# Refining a minibinder against ribosomal protein bL12

The target is bacterial large ribosomal subunit protein bL12, and the binder is a 73-residue protein with four helices. All structures and changes in binding described here come from computation, not experiment.

Target sequence: MSEEATAVAEYSAEAKELGDKIANMTLKQAKELSDYLKDEHGIEPAAGGGAVMVAAGGEGGGEAAAEQTEFDVVLTAFGDKKLNVVKVVKNLTGASLMEAKKMVEGVPATLKEGVSKEEAEKVKAEVEEAGGSVELK

Starting binder: SYARRRYFRLRRELAAIGDPGAEGMVRVLDRAYEKGDDRLLMRIIDMIEAWFNSPELPERPEEFIARLEAVLN

Computed backbone of the complex, before any changes:
């Protein structure tokens, strides 16, 4: 009888607490724990040298900047060709001529909200061709 | 009348921009209004609004104004 017939094991409260602590560790703490485990219990990562960093970062990587997927397009300046910028803003926003003029004079003015990077870059290029300045946020 | 309402609204909006090209458009618009021909006035107004509504970058204002003046004369 060589088959391991162990059913699905429920985790003890202590196992869950340890797992949560490991998930919340800093990289420095994770390295110290790894060294301790190796020294006391002979437990070494089998994978290449990057596995500890990847494992520690898998849950604790929230401090790294995520790639942004939605952008706001903000007019920051209208340059030397105010009439052309007003025209472009009117077309982009669907505003009346007077509203577009007010937006251009009231920089910084949001032209688009929550658009894809591709759309935001197209809008930025159109405004810059007219002589305006744009920031994506 | 309708032409006169459109003229006064458009004139005010153009003058508020404070750009030399917009001032040139105001001058042509005023000349069309002074002629008293509502059809001509409406045509000039339509041309200016079409220029603003075009999705393409505009031609130079001087070239557009010259086209407006050609219609006027």
């Amino acid at each position: 009888m060589s088959e391991e017939a162990t059913a699905v094991a429920e985790y003890s409260a202590e196992a869950k607490e340890l797992g949560d602590k490991i998930a919340n560790m800093t990289l420095k703490q994770a390295k110290e724990l790894s060294d301790y485990l190796k020294d006391e219990h002979g437990i070494e990562p089998a994978a290449g040298g990057g596995a500890v960093m990847v494992a520690a970062g898998g849950e604790g990587g929230g401090e790294a900047a995520a790639e942004q997927t939605e952008f706001d397009v903000v007019l920051t300046a209208f340059g030397d060709k105010k009439l052309n910028v007003v025209k472009v803003v009117k077309n982009l926003t669907g505003a009346s001529l007077m509203e577009a003029k007010k937006m251009v004079e009231g920089v910084p003015a949001t032209l688009k909200e929550g658009v894809s990077k591709e759309e935001a870059e197209k809008v930025k290029a159109e405004v810059e061709e007219a002589g305006g300045s744009v920031e994506l946020k | 009348s309708y032409a006169r309402r459109r003229y006064f609204r458009l004139r005010r909006e153009l003058a508020a921009i404070g750009d030399p090209g917009a001032e040139g458009m105001v001058r042509v618009l005023d000349r069309a209004y002074e002629k008293g021909d509502d059809r001509l006035l409406m045509r000039i107004i339509d041309m200016i609004e079409a220029w603003f509504n075009s999705p393409e970058l505009p031609e130079r204002p001087e070239e557009f104004i010259a086209r407006l003046e050609a219609v006027l004369n």

In the binder's first helix, Glu13, Ala16 and Ile17 cover target Leu83, Leu97, Met98 and Lys101, and Asp19 in the following loop also meets Leu83. From the third helix, Trp51 and Phe52 lie against target Leu83 and Lys87, while Asn53 hydrogen-bonds to target Lys90. Binder Ser54 and Glu56, in the next loop, form backbone hydrogen bonds with target Lys87.

Each variant is built on and compared with the template, meaning the best design so far. Mutations always refer to the binder.

## Variant 1: E13K

Predicted affinity falls with E13K, in the first helix. Glu13 rests against target Leu97 and Met98, whereas the lysine variant cannot be placed reliably. The charge reversal may be unfavorable beside this lysine-rich site. Glu13 stays.

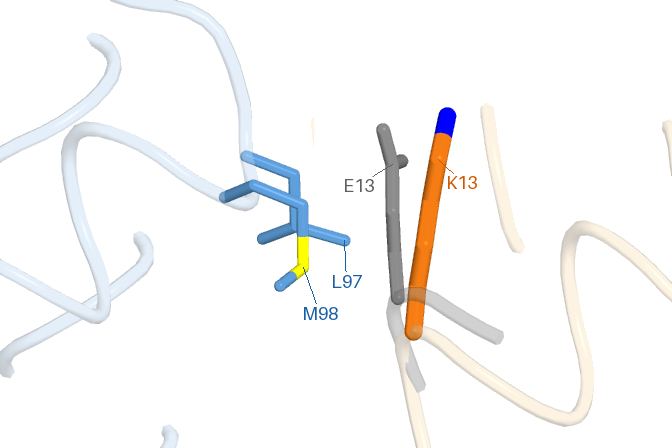
E13K near target Leu97 and Met98, with the old side chain gray, the new one orange and target residues blue. Each close-up shows one of several predicted models, with close polar atoms joined by dashes; the description keeps to bonds found in a majority of the models.

## Variant 2: E23A

E23A, in the second helix, leaves predicted affinity about the same. Neither glutamate nor alanine makes lasting contact with the target, which probably explains the indifference. The template is unchanged.

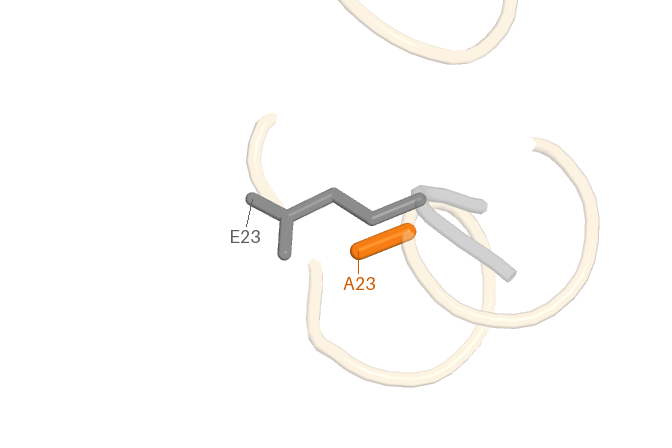
E23A, with no target residue near enough to draw.

## Variant 3: F52P

F52P is predicted to impair binding. Phe52 lies against target Leu83, Lys87 and Leu97 and forms a backbone hydrogen bond with target Asn91; with proline, no dependable binding mode emerges. Proline removes the aromatic ring and lacks the backbone NH that helices rely on, and either could matter in the third helix. Phe52 is retained.

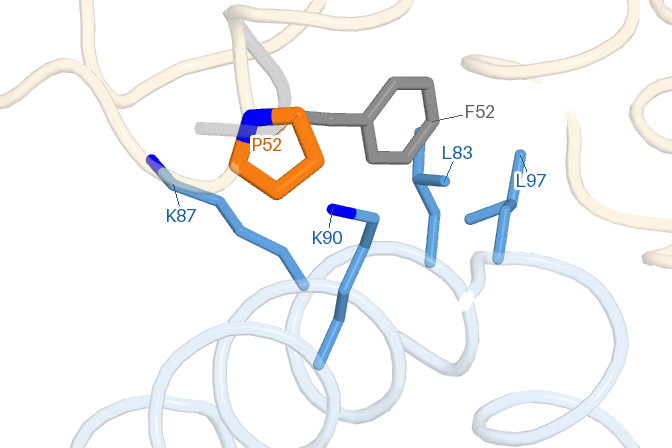
F52P with target Leu83, Lys87, Lys90 and Leu97.

## Variant 4: E56G

With the loop mutation E56G, predicted affinity rises. The backbone hydrogen bond to target Lys87 persists, while binder Asn53 gains one to target Asn91 and binder Leu57 now meets target Asn84. Glycine allows backbone angles that other residues resist, so it may let the loop settle more closely. E56G enters the template.

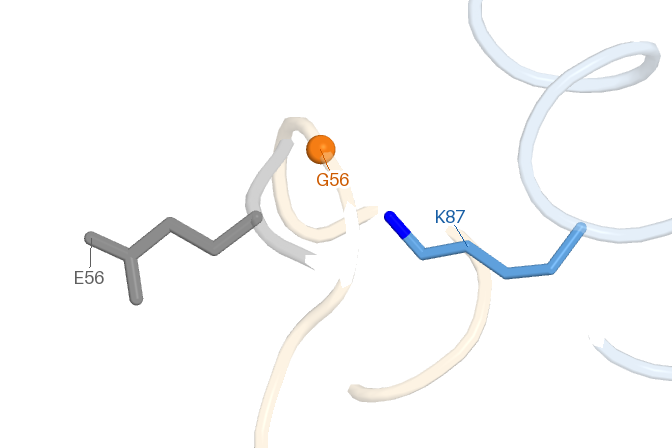
E56G beside target Lys87.

## Variant 5: L14I, A16L, I17V and A22K

Combining L14I, A16L and I17V in the first helix with A22K in the second makes predicted affinity fall sharply. In the template, Ile17 sits against target Lys82 and Leu83, while the other three positions only graze the target. The variant has no reliable placement, so contacts cannot show which mutation is responsible. All four are discarded.

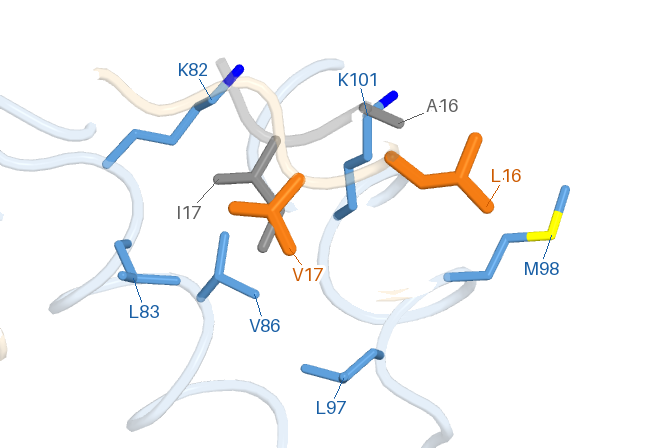
I17V and A16L with target Lys82, Leu83, Val86, Leu97, Met98 and Lys101.

## Variant 6: N53H

Predicted affinity holds roughly steady with N53H, at the end of the third helix. Asparagine hydrogen-bonds to target Lys90 and Asn91, whereas histidine only brushes them, and binder Leu57 loses contact with target Val88. These interactions seem to add little net benefit. The template keeps Asn53.

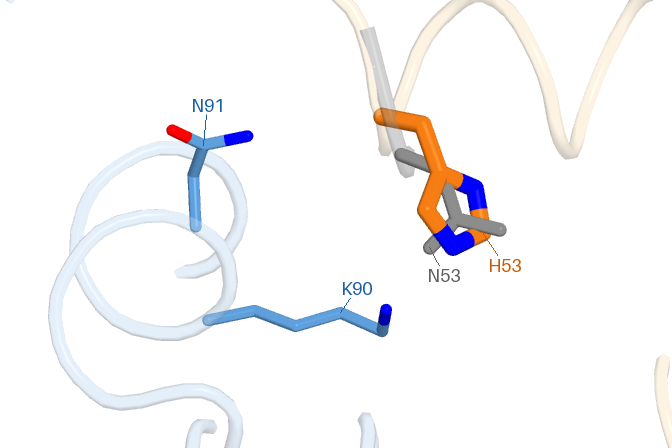
N53H beside target Lys90 and Asn91.

## Variant 7: R5M, E34R, N53D and F64L

Together, R5M, E34R, N53D and F64L are predicted to improve binding greatly. Asp53 turns the hydrogen bond with target Lys90 into a salt bridge and keeps the backbone bond to target Asn91. Binder Pro61 gains contact with target Asn84, while binder Leu57 leaves target Val88 and Ala130.

Positions 5, 34 and 64, in the first, second and fourth helices, make no sustained target contact before or after. The salt bridge is a tempting explanation, but distant mutations can affect a binder's fold, and none is tested alone here. All four join the template.

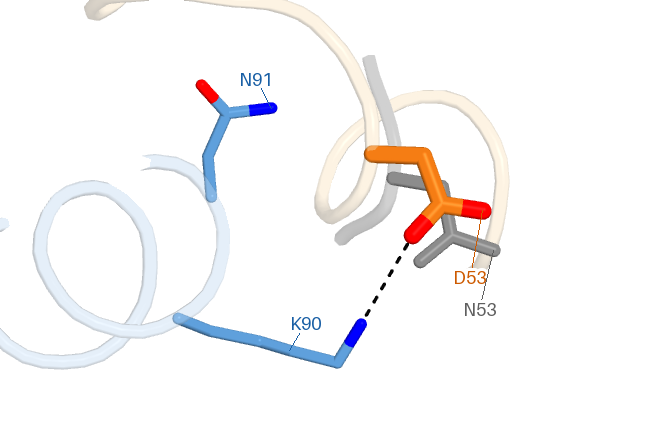
N53D beside target Lys90 and Asn91.

## Variant 8: G21D

G21D, in the second helix, makes little difference to predicted affinity. Glycine skims target Leu83, and aspartate reaches target Lys81 and Leu83 just as lightly. A nearby opposite charge does not guarantee a salt bridge, and none forms here. Gly21 remains.

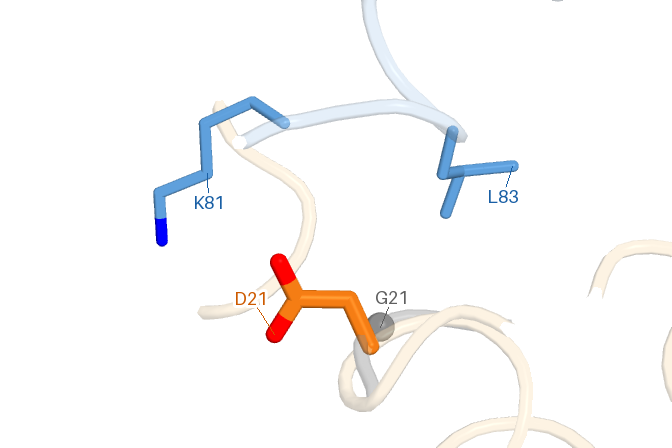
G21D near target Lys81 and Leu83.

## Variant 9: P55N

Predicted affinity falls steeply with the loop mutation P55N. Pro55 has only glancing contact with target Lys87 and Asn91. In the variant the binder shifts, leaving Asn55 loosely beside target Phe78, Lys82 and Glu105 and bringing binder Ile17 onto target Leu97. Proline's rigid backbone probably helps shape the loop, so a residue can matter while making little contact. Pro55 stays.

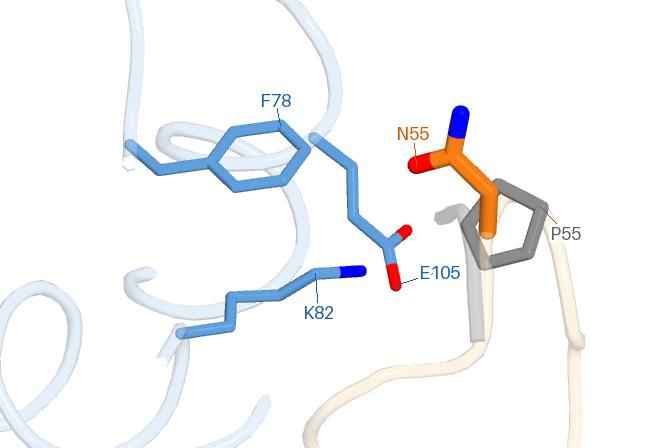
P55N with target Phe78, Lys82 and Glu105, the old binder overlaid on the new pose.

## Variant 10: D53Q

D53Q is predicted to leave binding essentially unchanged. Glutamine keeps the backbone hydrogen bond to target Asn91 but gives up the salt bridge to target Lys90, and binder Glu13 loses contact with target Leu97. The bridge therefore looks dispensable, which cautions against crediting it for the gain in variant 7. The template retains Asp53.

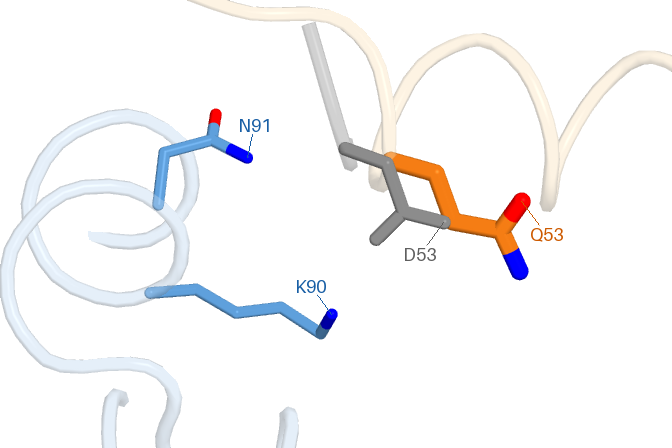
D53Q beside target Lys90 and Asn91.

## Variant 11: W51F

W51F, in the third helix, lowers predicted affinity. Tryptophan spans target Leu83 and Lys87, but phenylalanine keeps only the Lys87 interactions. Binder Ala22 also leaves target Leu83, and contacts rearrange around binder Ile17, Leu57 and Pro61. A single ring appears too small to cover the surface that tryptophan does. Trp51 is kept.

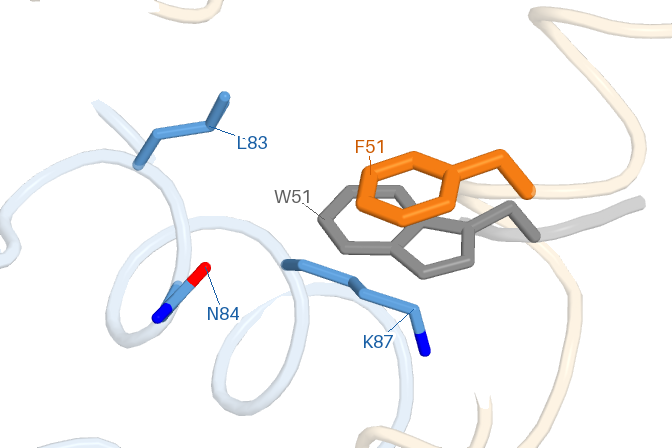
W51F with target Leu83, Asn84 and Lys87.

## Variant 12: M25F

M25F, in the second helix, raises predicted affinity. Where methionine hardly reaches target Leu83, phenylalanine rests against it. Binder Leu57 also gains contact with target Lys87, although binder Glu13 loses target Leu97. The broad ring plausibly shields more of target Leu83 from water. M25F is carried forward.

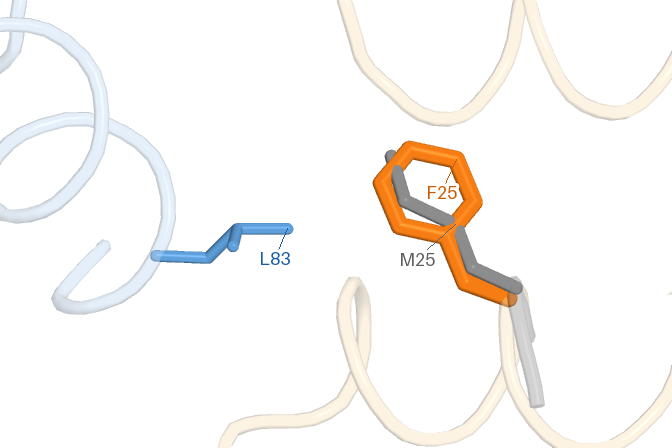
M25F beside target Leu83.

## Variant 13: A16K, D19V, G21F and F52Y

The combination of A16K, D19V, G21F and F52Y is predicted to impair binding severely. In the template, Ala16 meets target Lys101, Asp19 hydrogen-bonds to the backbone of target Lys82 and Leu83, and Gly21 skims Leu83. Binder Phe52 contacts target Leu83, Lys87, Lys90 and Leu97.

No trustworthy arrangement emerges for the variant, so the cause is uncertain. Valine cannot make aspartate's side-chain hydrogen bonds, Lys16 may repel target Lys101, and Phe21 or the Tyr52 hydroxyl may fit poorly. The template stands.

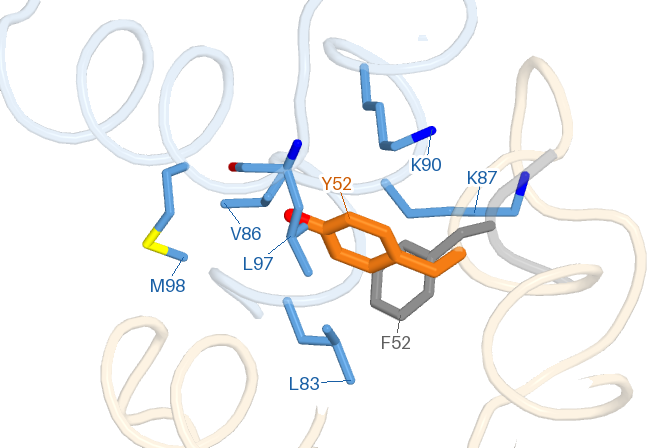
F52Y with target Leu83, Val86, Lys87, Lys90, Leu97 and Met98, the variant overlaid on the template's pose.

## Variant 14: G18E, G21A, L57P and P58K

Predicted affinity falls when G21A accompanies the loop mutations G18E, L57P and P58K. Leu57 lies against target Asn84 and Lys87, whereas Pro57 meets target Val88, Glu129 and Ala130. Lys58 loses proline's faint contact with target Lys87, and position 18 stays out of contact.

Ala21 closes in on target Leu83, but binder Ile17 loses its contact there and binder Asp19 its hydrogen bond. Trp51 also loses its backbone bond to target Lys87. Altered loop shapes may explain these losses, though no single mutation can be blamed. None is adopted.

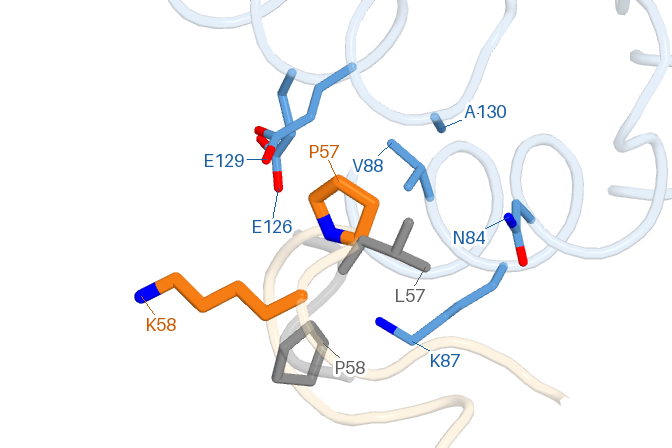
L57P and P58K with target Asn84, Lys87, Val88, Glu126, Glu129 and Ala130.

## Variant 15: W51Y

W51Y is predicted to impair binding. Like phenylalanine, tyrosine preserves the interactions with target Lys87 but misses target Leu83, and contacts change around the binder's first helix and Phe52. Both smaller rings lose the same contact, supporting the inference that tryptophan's reach matters. Trp51 stays.

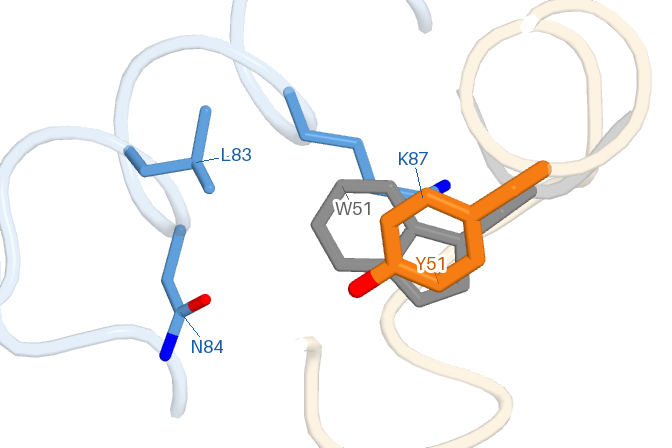
W51Y with target Leu83, Asn84 and Lys87.

## Variant 16: E13D, A16L, F25R and F52L

A large fall in predicted affinity follows E13D, A16L, F25R and F52L. Asp13 still meets target Met98, and Leu16 touches both Met98 and target Lys101. Arg25 remains against target Leu83, but brings a charge to a nonpolar contact. Leu52 keeps only target Leu97 among phenylalanine's partners.

Binder Asp53 also loses its bond to target Asn91, and binder Pro61 leaves target Leu83 and Asn84. Removing the two aromatic rings is a plausible cause, although the effects cannot be separated. The template is unchanged.

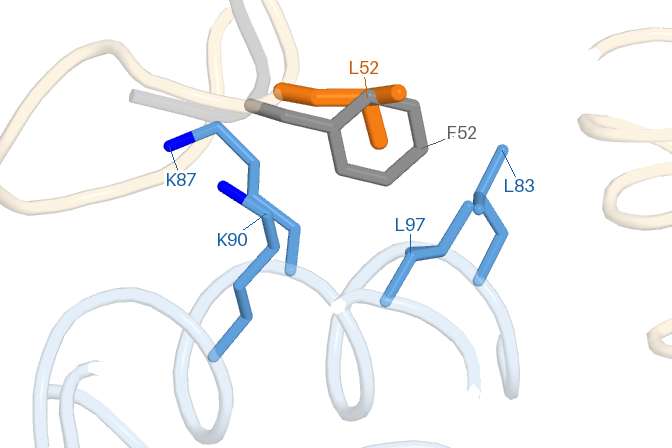
F52L with target Leu83, Lys87, Lys90 and Leu97.

## The final design

The best design is variant 12, which carries R5M, M25F, E34R, N53D, E56G and F64L. Its predicted affinity is far higher than that of the starting binder, and its interface is modelled with confidence.

Final binder: SYARMRYFRLRRELAAIGDPGAEGFVRVLDRAYRKGDDRLLMRIIDMIEAWFDSPGLPERPEELIARLEAVLN

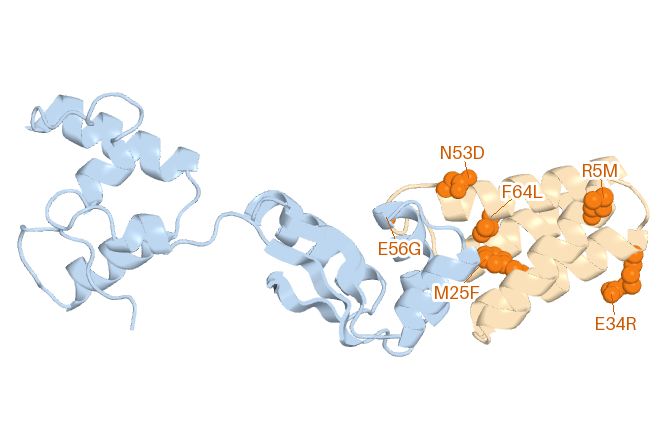
The final complex, with the target pale blue, the binder pale orange and the side chains that differ from the start as orange spheres.

## What this target wants from a binder

The predictions favor a nonpolar enclosure around target Leu83, formed by binder Ile17, Ala22, Phe25, Trp51, Phe52 and Pro61. Large aromatic side chains suit it: tryptophan at 51 and phenylalanine at 25, along with Phe52, which extends to target Leu97. At the edges, binder Asp19 bonds to the target backbone, while Glu13 and Ala16 meet target Met98 and Lys101.

Along target Lys87 and Asn91, the predictions favor backbone hydrogen bonds from the binder's loop, with a rigid proline at 55 followed by a flexible glycine at 56. Binder position 53 accepts several polar side chains and does not appear to need a salt bridge.

The changes to avoid, by these predictions, are lysine at 13, smaller rings at 51, proline at 52 and asparagine at 55. Combinations that alter several interface positions in the first two helices or the loops also fare poorly, although their individual mutations remain untested.